Researcher: The target is a bacterial toxin: MRVVKETFGFDWDEGNREKPRSHGLTPEETEEAFFDENKVAFADWKHSAKEQRITLLGKTKKGRLLNITYMIRAKKIRIITARPINRKEVALYEKAA

The starting binder is a nanobody, numbered sequentially along its chain: QVQLVETGGGLVQAGGSLRLSCATSGFLSRINDSGWYRQAPGKERELVASILSSGYTKYADSVKGRFTISRDNAKNTISLEMNSLKPDDTAVYYCNIILKSIFGETNWGQGTQVTVSS

Backbone model:
């Protein structure tokens, strides 16, 4: 089954659609962070053997700060993990904003 | 679409220095993050150094203290100064950027070979 939002530049399937829910996030909430004008995206330093992973720090419409790991695949954003931001990451977001 | 061209690779003796440059076709003000990656034969590509638009830098432990990443907005270049080179630094070095756009698009250069002989 195809996810409605894949036509908006996001790549969702059964392999990743439930990843945000482990932290109480919907796929829609994770997508909102990409539209934060103050978001910051930078290379993910954790091991990612074959494809570049990118970390995004961004805010949802309701003001929740997220850390999202994603990759670009076939010109779409594929979200790998999403979780709330931690204290160490707040400074990165605020300084870049 | 930002195009990237790496230069500055070559053959150098262990303990020597090289300076890599990455010329971008666009303004660096449109780039959130820039980085240098490397890939040695038979190994996976690894992140070596990154610099955010804020000026924040980060380095792989294996190169910390020896390599310096910098960006020059006037010349639209991202540079990697490599000192105290070791044979283990032998690799193809790639420049990469992450744009400020909604999708955070990335792009890669074609790579430049660095060979460090003992």
């Amino acid at each position: 089954m195809r996810v409605v939002k894949e036509t908006f530049g996001f790549d969702w399937d059964e392999g990743n659609r439930e990843k945000p829910r482990s932290h109480g996030l919907t796929p829609e909430e994770t997508e909102e962070a990409f539209f934060d004008e103050n978001k910051v995206a930078f290379a993910d330093w954790k091991h990612s053997a074959k494809e570049q992973r990118i970390t995004l720090l961004g805010k949802t419409k309701k003001g929740r700060l997220l850390n999202i790991t994603y990759m670009i695949r076939a010109k779409k954003i594929r979200i790998i993990t999403a979780r709330p931001i931690n204290r160490k990451e707040v400074a990165l977001y605020e300084k870049a904003a | 679409q930002v195009q990237l061209v790496e230069t500055g690779g070559g053959l150098v003796q262990a303990g020597g220095s090289l300076r890599l440059s990455c010329a971008t076709s666009g303004f660096l003000s449109r780039i959130n993050d820039s980085g240098w990656y490397r890939q040695a034969p038979g190994k996976e590509r690894e992140l070596v150094a990154s610099i955010l638009s804020s000026g924040y830098t980060k380095y792989a432990d294996s190169v910390k203290g020896r390599f310096t990443i910098s960006r020059d907005n006037a010349k639209n270049t991202i540079s990697l100064e490599m000192n105290s080179l070791k044979p283990d630094d032998t690799a193809v070095y790639y420049c990469n950027i992450i744009l400020k756009s909604i999708f955070g698009e990335t792009n890669w250069g074609q790579g430049t070979q660095v060979t460090v002989s003992s």

Modeller: All structures and binding changes here are computational predictions, not measurements.

Researcher: Does Ser54Asp, in the binder's CDR2, help, hurt or make no difference?

Modeller: It is predicted to hurt. Ser54 has no steady contact, while aspartate forms a salt bridge with target Lys95. That gain doesn't explain the result, though exposed charge pairs often barely repay the cost of shedding water.

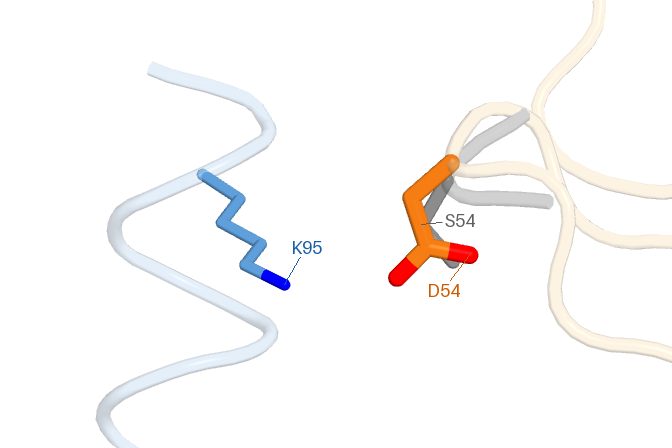
Ser54Asp near target Lys95, with the old side chain gray, the new one orange and target residues blue. These views use one predicted model apiece and draw its polar contacts as dashes; some don't hold up in repeat predictions, and the text doesn't count them.

Researcher: Estimate how Asp33Trp, in CDR1, affects binding.

Modeller: It likely improves it. Aspartate touches target Phe42 and hydrogen-bonds to the Ala43 backbone; tryptophan lies against both. Binder Leu52 also reaches target Val40, though Ser50 loosens from target Trp45. A broad ring plausibly suits this nonpolar strand, and it enters the running best.

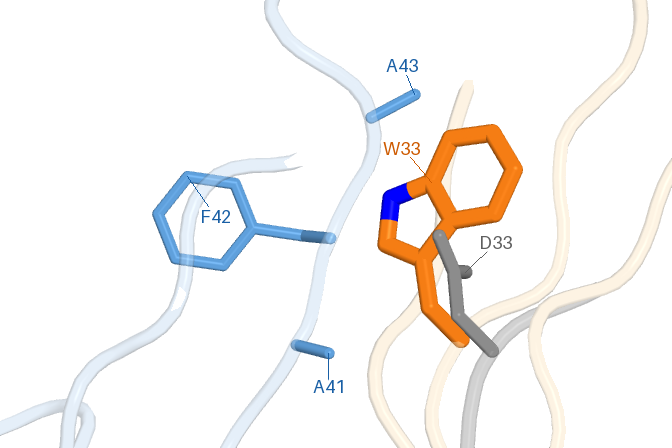
Asp33Trp beside target Ala41, Phe42 and Ala43.

Researcher: Will Ile98Leu, in CDR3, let the binder engage more strongly?

Modeller: No, less strongly, by prediction. Leucine keeps target Phe42 and Ile54 but trades Ala43 for Ala41. The binder shifts, and its Asn96 loses a hydrogen bond to target Gln52. Isoleucine's branching may fit better.

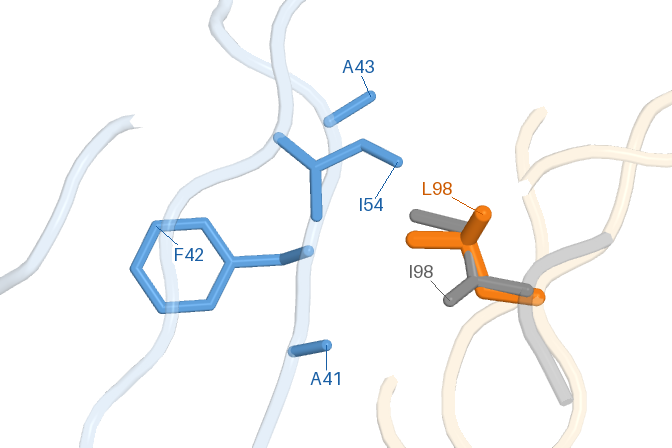
Ile98Leu with target Ala41, Phe42, Ala43 and Ile54.

Researcher: What does Leu52Asn + Ile98Val + Phe103Leu do to affinity?

Modeller: It sharply reduces predicted affinity, leaving no reliable pose. Originally, Leu52 covers target Val40 and Phe42, Ile98 meets Phe42, Ala43 and Ile54, and Phe103 in CDR3 sits among Thr7, Phe8, Ile72 and Ile77. Making three hydrophobic contacts smaller or polar may be too much, but none can be singled out.

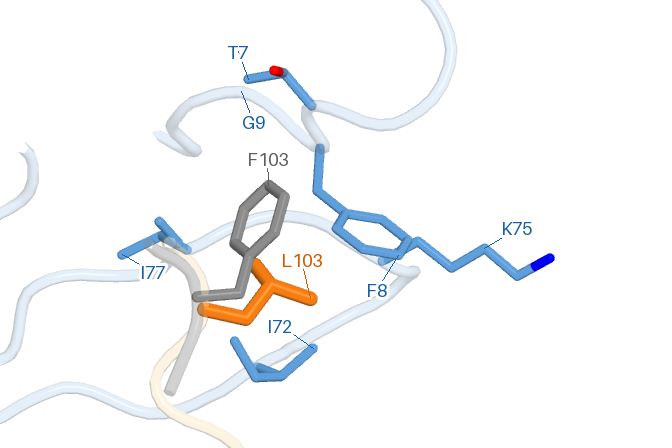
Phe103Leu near target Thr7, Phe8, Ile72 and Ile77.

Researcher: How would you rate Ser101Gly + Phe103Gly, both in CDR3?

Modeller: Neutral, in the model. Position 101 only grazes target Lys39 either way. Gly103 loses the ring's packing but keeps the backbone hydrogen bond to target Tyr70, so the ring seems dispensable here. The running best stands.

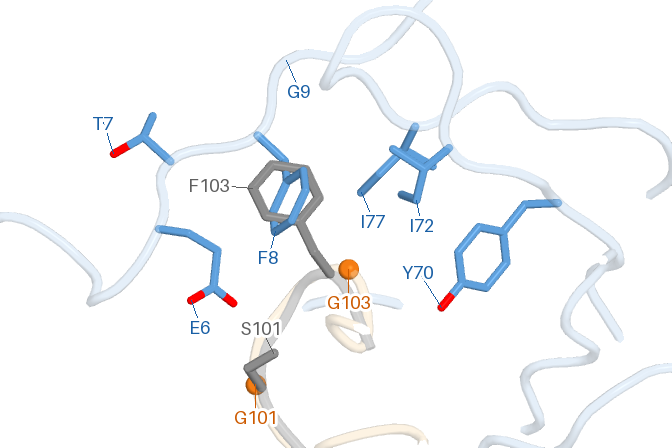
Ser101Gly + Phe103Gly near target Thr7, Phe8, Tyr70 and Ile77.

Researcher: Would Tyr59Phe, in CDR2, improve, impair or maintain binding?

Modeller: It likely maintains it. Both rings only brush target Trp45, so the hydroxyl probably contributes little. We keep tyrosine.

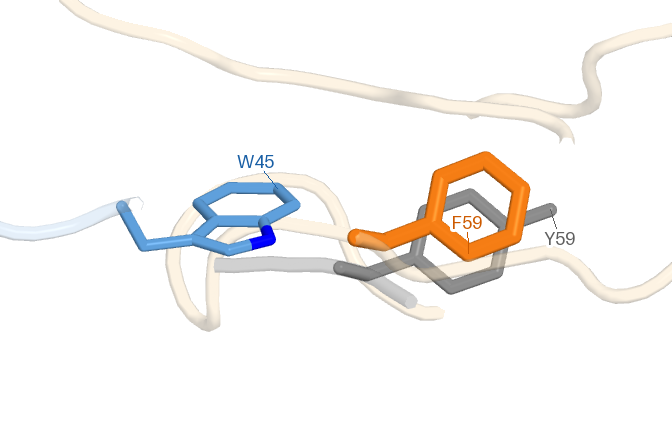
Tyr59Phe beside target Trp45.

Researcher: Will Ser50Gly, also in CDR2, strengthen the hold?

Modeller: No, the predicted hold is far weaker, with no dependable pose. Serine's faint contact with target Trp45 doesn't explain so large a loss. Glycine may loosen the binder's own strand.

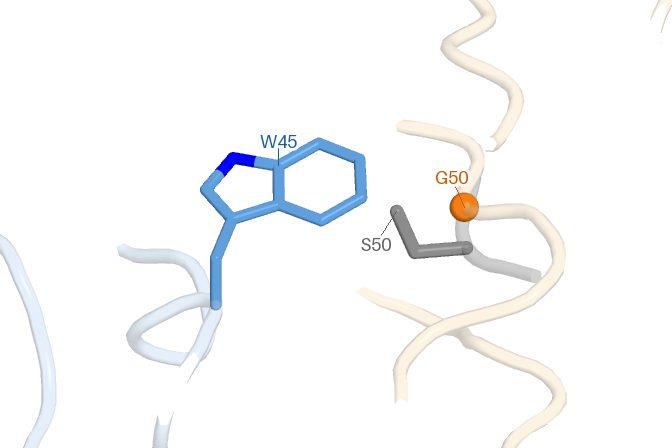
Ser50Gly beside target Trp45.

Researcher: What happens to affinity with Tyr59Ser + Phe103Tyr?

Modeller: Predicted affinity stays about level, and neither is kept. Position 59 still just skims target Trp45. Tyr103 retains target Ile77 but loses the other packing and the Tyr70 bond, again suggesting some tolerance there.

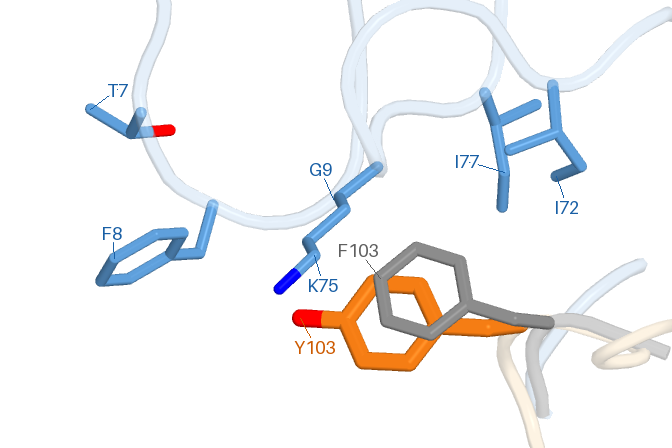
Phe103Tyr near target Thr7, Phe8, Ile72 and Ile77.

Researcher: Is Ser50Arg helpful, harmful or neutral?

Modeller: Very harmful, the model says, and it cannot place the binder with confidence. A long, positive side chain may not fit where serine sits near target Trp45.

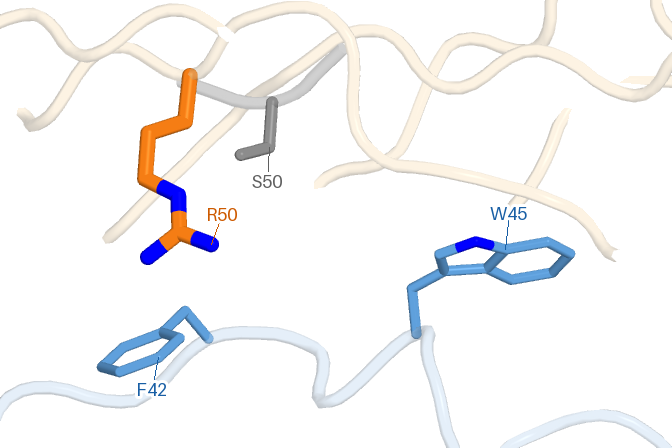
Ser50Arg with target Phe42 and Trp45.

Researcher: What is your estimate for Tyr56Trp + Ser101Trp + Phe103Ile?

Modeller: It likely impairs binding. Trp56 in CDR2 keeps tyrosine's contact with target Leu92, Trp101 merely brushes Glu37 and Lys39, and Ile103 meets Phe34, Lys39, Tyr70 and Ile77 without the backbone bond. The pose moves, and binder Asn96, Ile98 and Ile102 each lose a contact. The added bulk may be displacing the loops.

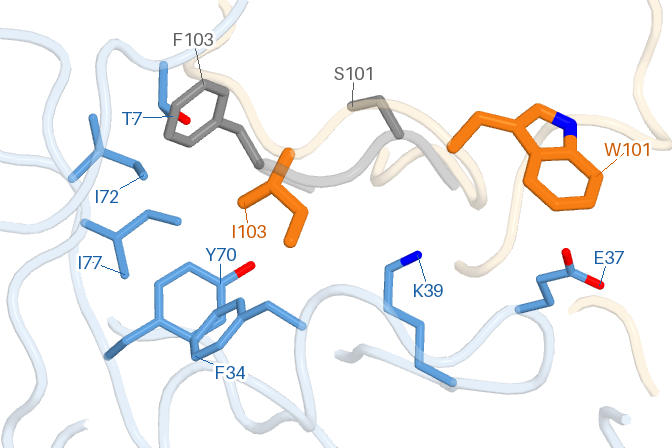
Ser101Trp + Phe103Ile near target Phe34, Glu37, Lys39, Tyr70 and Ile77.

Researcher: Will Gly55Arg + Ile102Gln make the binder engage more strongly?

Modeller: Yes, more strongly in the prediction, and both join the running best. In CDR2, Arg55 grazes target Lys95, where glycine had no steady partner. In CDR3, position 102 leaves target Phe34 and Phe35 for Val4. The binder's N-terminus now meets the target's, with a backbone hydrogen bond from binder Val2 to target Arg2. That new patch may outweigh contacts lost elsewhere, though the mutations can't be credited separately.

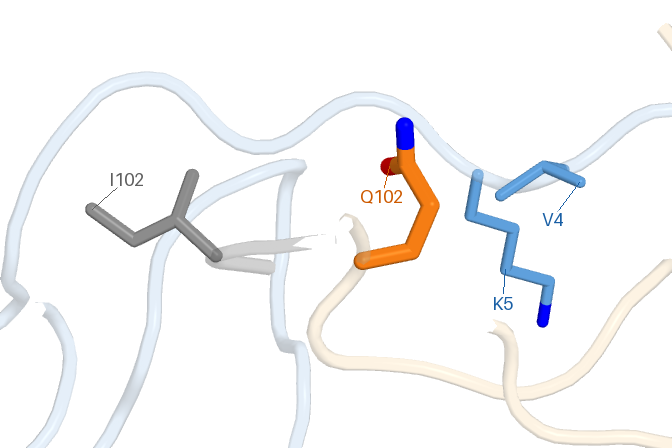
Ile102Gln with target Val4 and Lys5, the old binder overlaid on the new pose.

Researcher: What does Ser50Asp + Thr106Pro do to affinity?

Modeller: It lowers computed affinity. Asp50 turns a faint touch on target Trp45 into packing and a hydrogen bond. Pro106 in CDR3, however, abandons target Arg2 and Val4 for Gln52, the pose shifts, and the N-terminal pairing breaks. Proline's rigid backbone could be responsible, but this step doesn't isolate it.

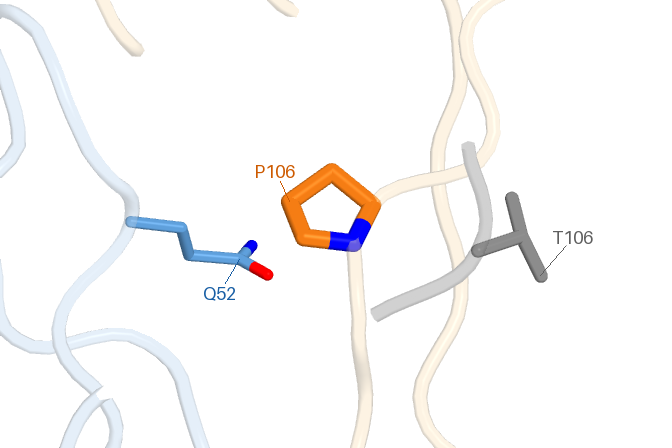
Thr106Pro beside target Gln52, the old binder overlaid on the new pose.

Researcher: Rate Trp33Asp + Leu52Ile.

Modeller: It is expected to hurt. Asp33 regains its bond to the target's Ala43 backbone but gives up the ring's packing. Ile52 keeps target Phe42 and Leu92 while losing Val40 and Ala96. This fits the earlier preference for tryptophan, though both mutations reduce nonpolar coverage.

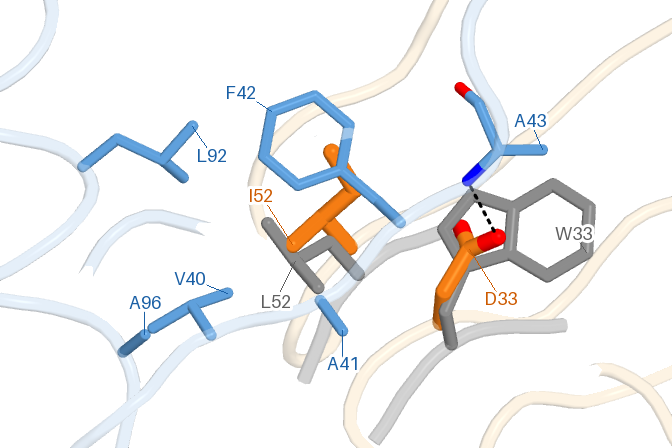
Trp33Asp + Leu52Ile with target Val40, Phe42, Ala43, Leu92 and Ala96.

Researcher: Estimate the effect of Tyr56Met.

Modeller: It likely impairs binding. Methionine adds target Lys95 and Ala96 to the Leu92 contact, yet the binder's Val2 and Asn107 lose hydrogen bonds to the target's N-terminus. A rigid ring may position the binder better than a flexible chain.

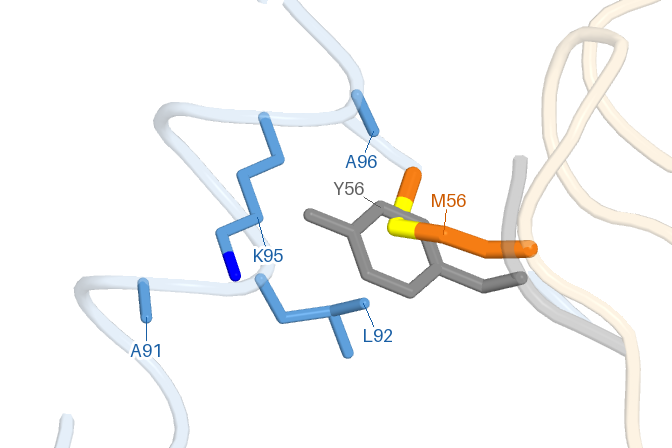
Tyr56Met near target Leu92, Lys95 and Ala96.

Researcher: Will Asn32Thr + Lys100Thr tighten binding?

Modeller: No, predicted binding is much weaker. In CDR1, Asn32 hydrogen-bonds to the target's Ala41 backbone, whereas threonine only rests against that residue. In CDR3, position 100 loses its backbone bond to target Lys39, and the N-terminal pairing goes too. Those bonds plausibly hold the loops along the target strand.

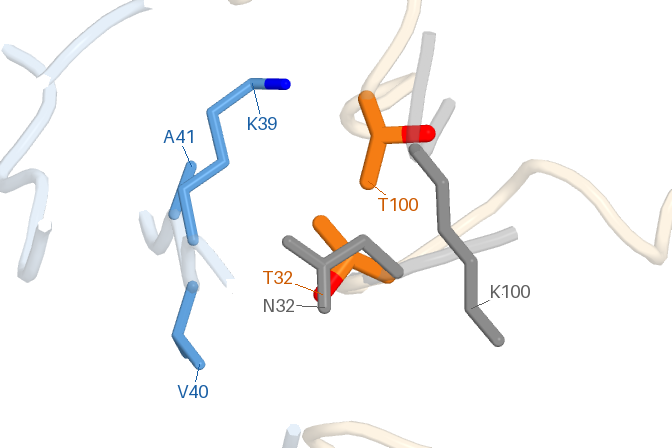
Asn32Thr + Lys100Thr beside target Lys39, Val40 and Ala41.

Researcher: How does affinity respond to Asn32Gln + Ser50Asp + Glu105Arg?

Modeller: Predicted affinity rises, and all three are kept. The longer Gln32 bonds to the backbones of both target Lys39 and Ala41 and touches Val40. Asp50 again bonds to and lies against target Trp45. Arg105 in CDR3 settles on target Gln52, which glutamate only skimmed. Each adds contact, but their shares are unknown.

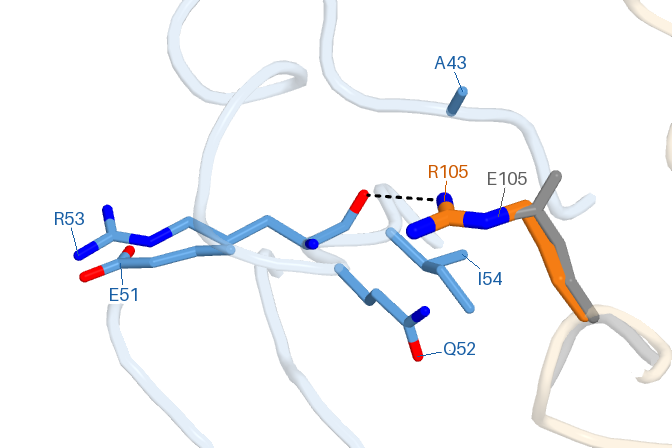
Glu105Arg near target Glu51, Gln52 and Ile54.

Researcher: Which design comes out best overall?

Modeller: That one, predicted to be far better than the start, with a confident interface. It carries Asn32Gln + Asp33Trp + Ser50Asp + Gly55Arg + Ile102Gln + Glu105Arg: QVQLVETGGGLVQAGGSLRLSCATSGFLSRIQWSGWYRQAPGKERELVADILSSRYTKYADSVKGRFTISRDNAKNTISLEMNSLKPDDTAVYYCNIILKSQFGRTNWGQGTQVTVSS

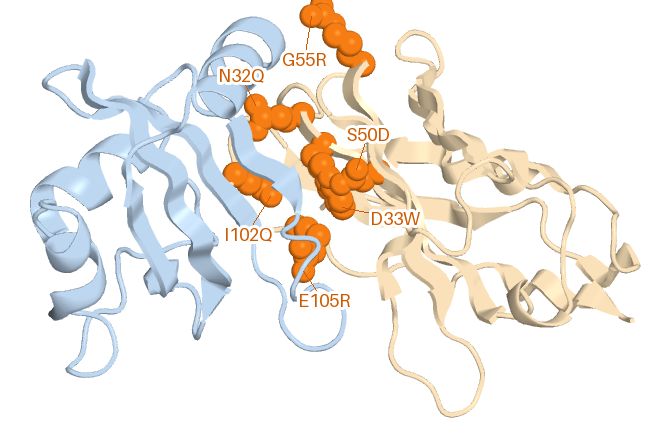
The final complex, with the target pale blue, the binder pale orange and side chains that differ from the start as orange spheres.

Researcher: What does this target want from a binder?

Modeller: The predictions favor nonpolar cover around target Phe42, from a large aromatic at binder position 33, leucine at 52 and isoleucine at 98. They also favor hydrogen bonds to the target's Lys39 and Ala41 backbones, supplied by an amide side chain at 32 and the backbone at 100.

Target Trp45 appears to suit a short polar residue at binder position 50, and target Leu92 a tyrosine at 56. Arg55, Gln102 and Arg105 are supported only in combination, while binder positions 59, 101 and 103 tolerate some change.

The predictions argue against glycine or arginine at 50, aspartate at 54, weakening several hydrophobic contacts together, and gaining a local contact at the expense of the overall pose.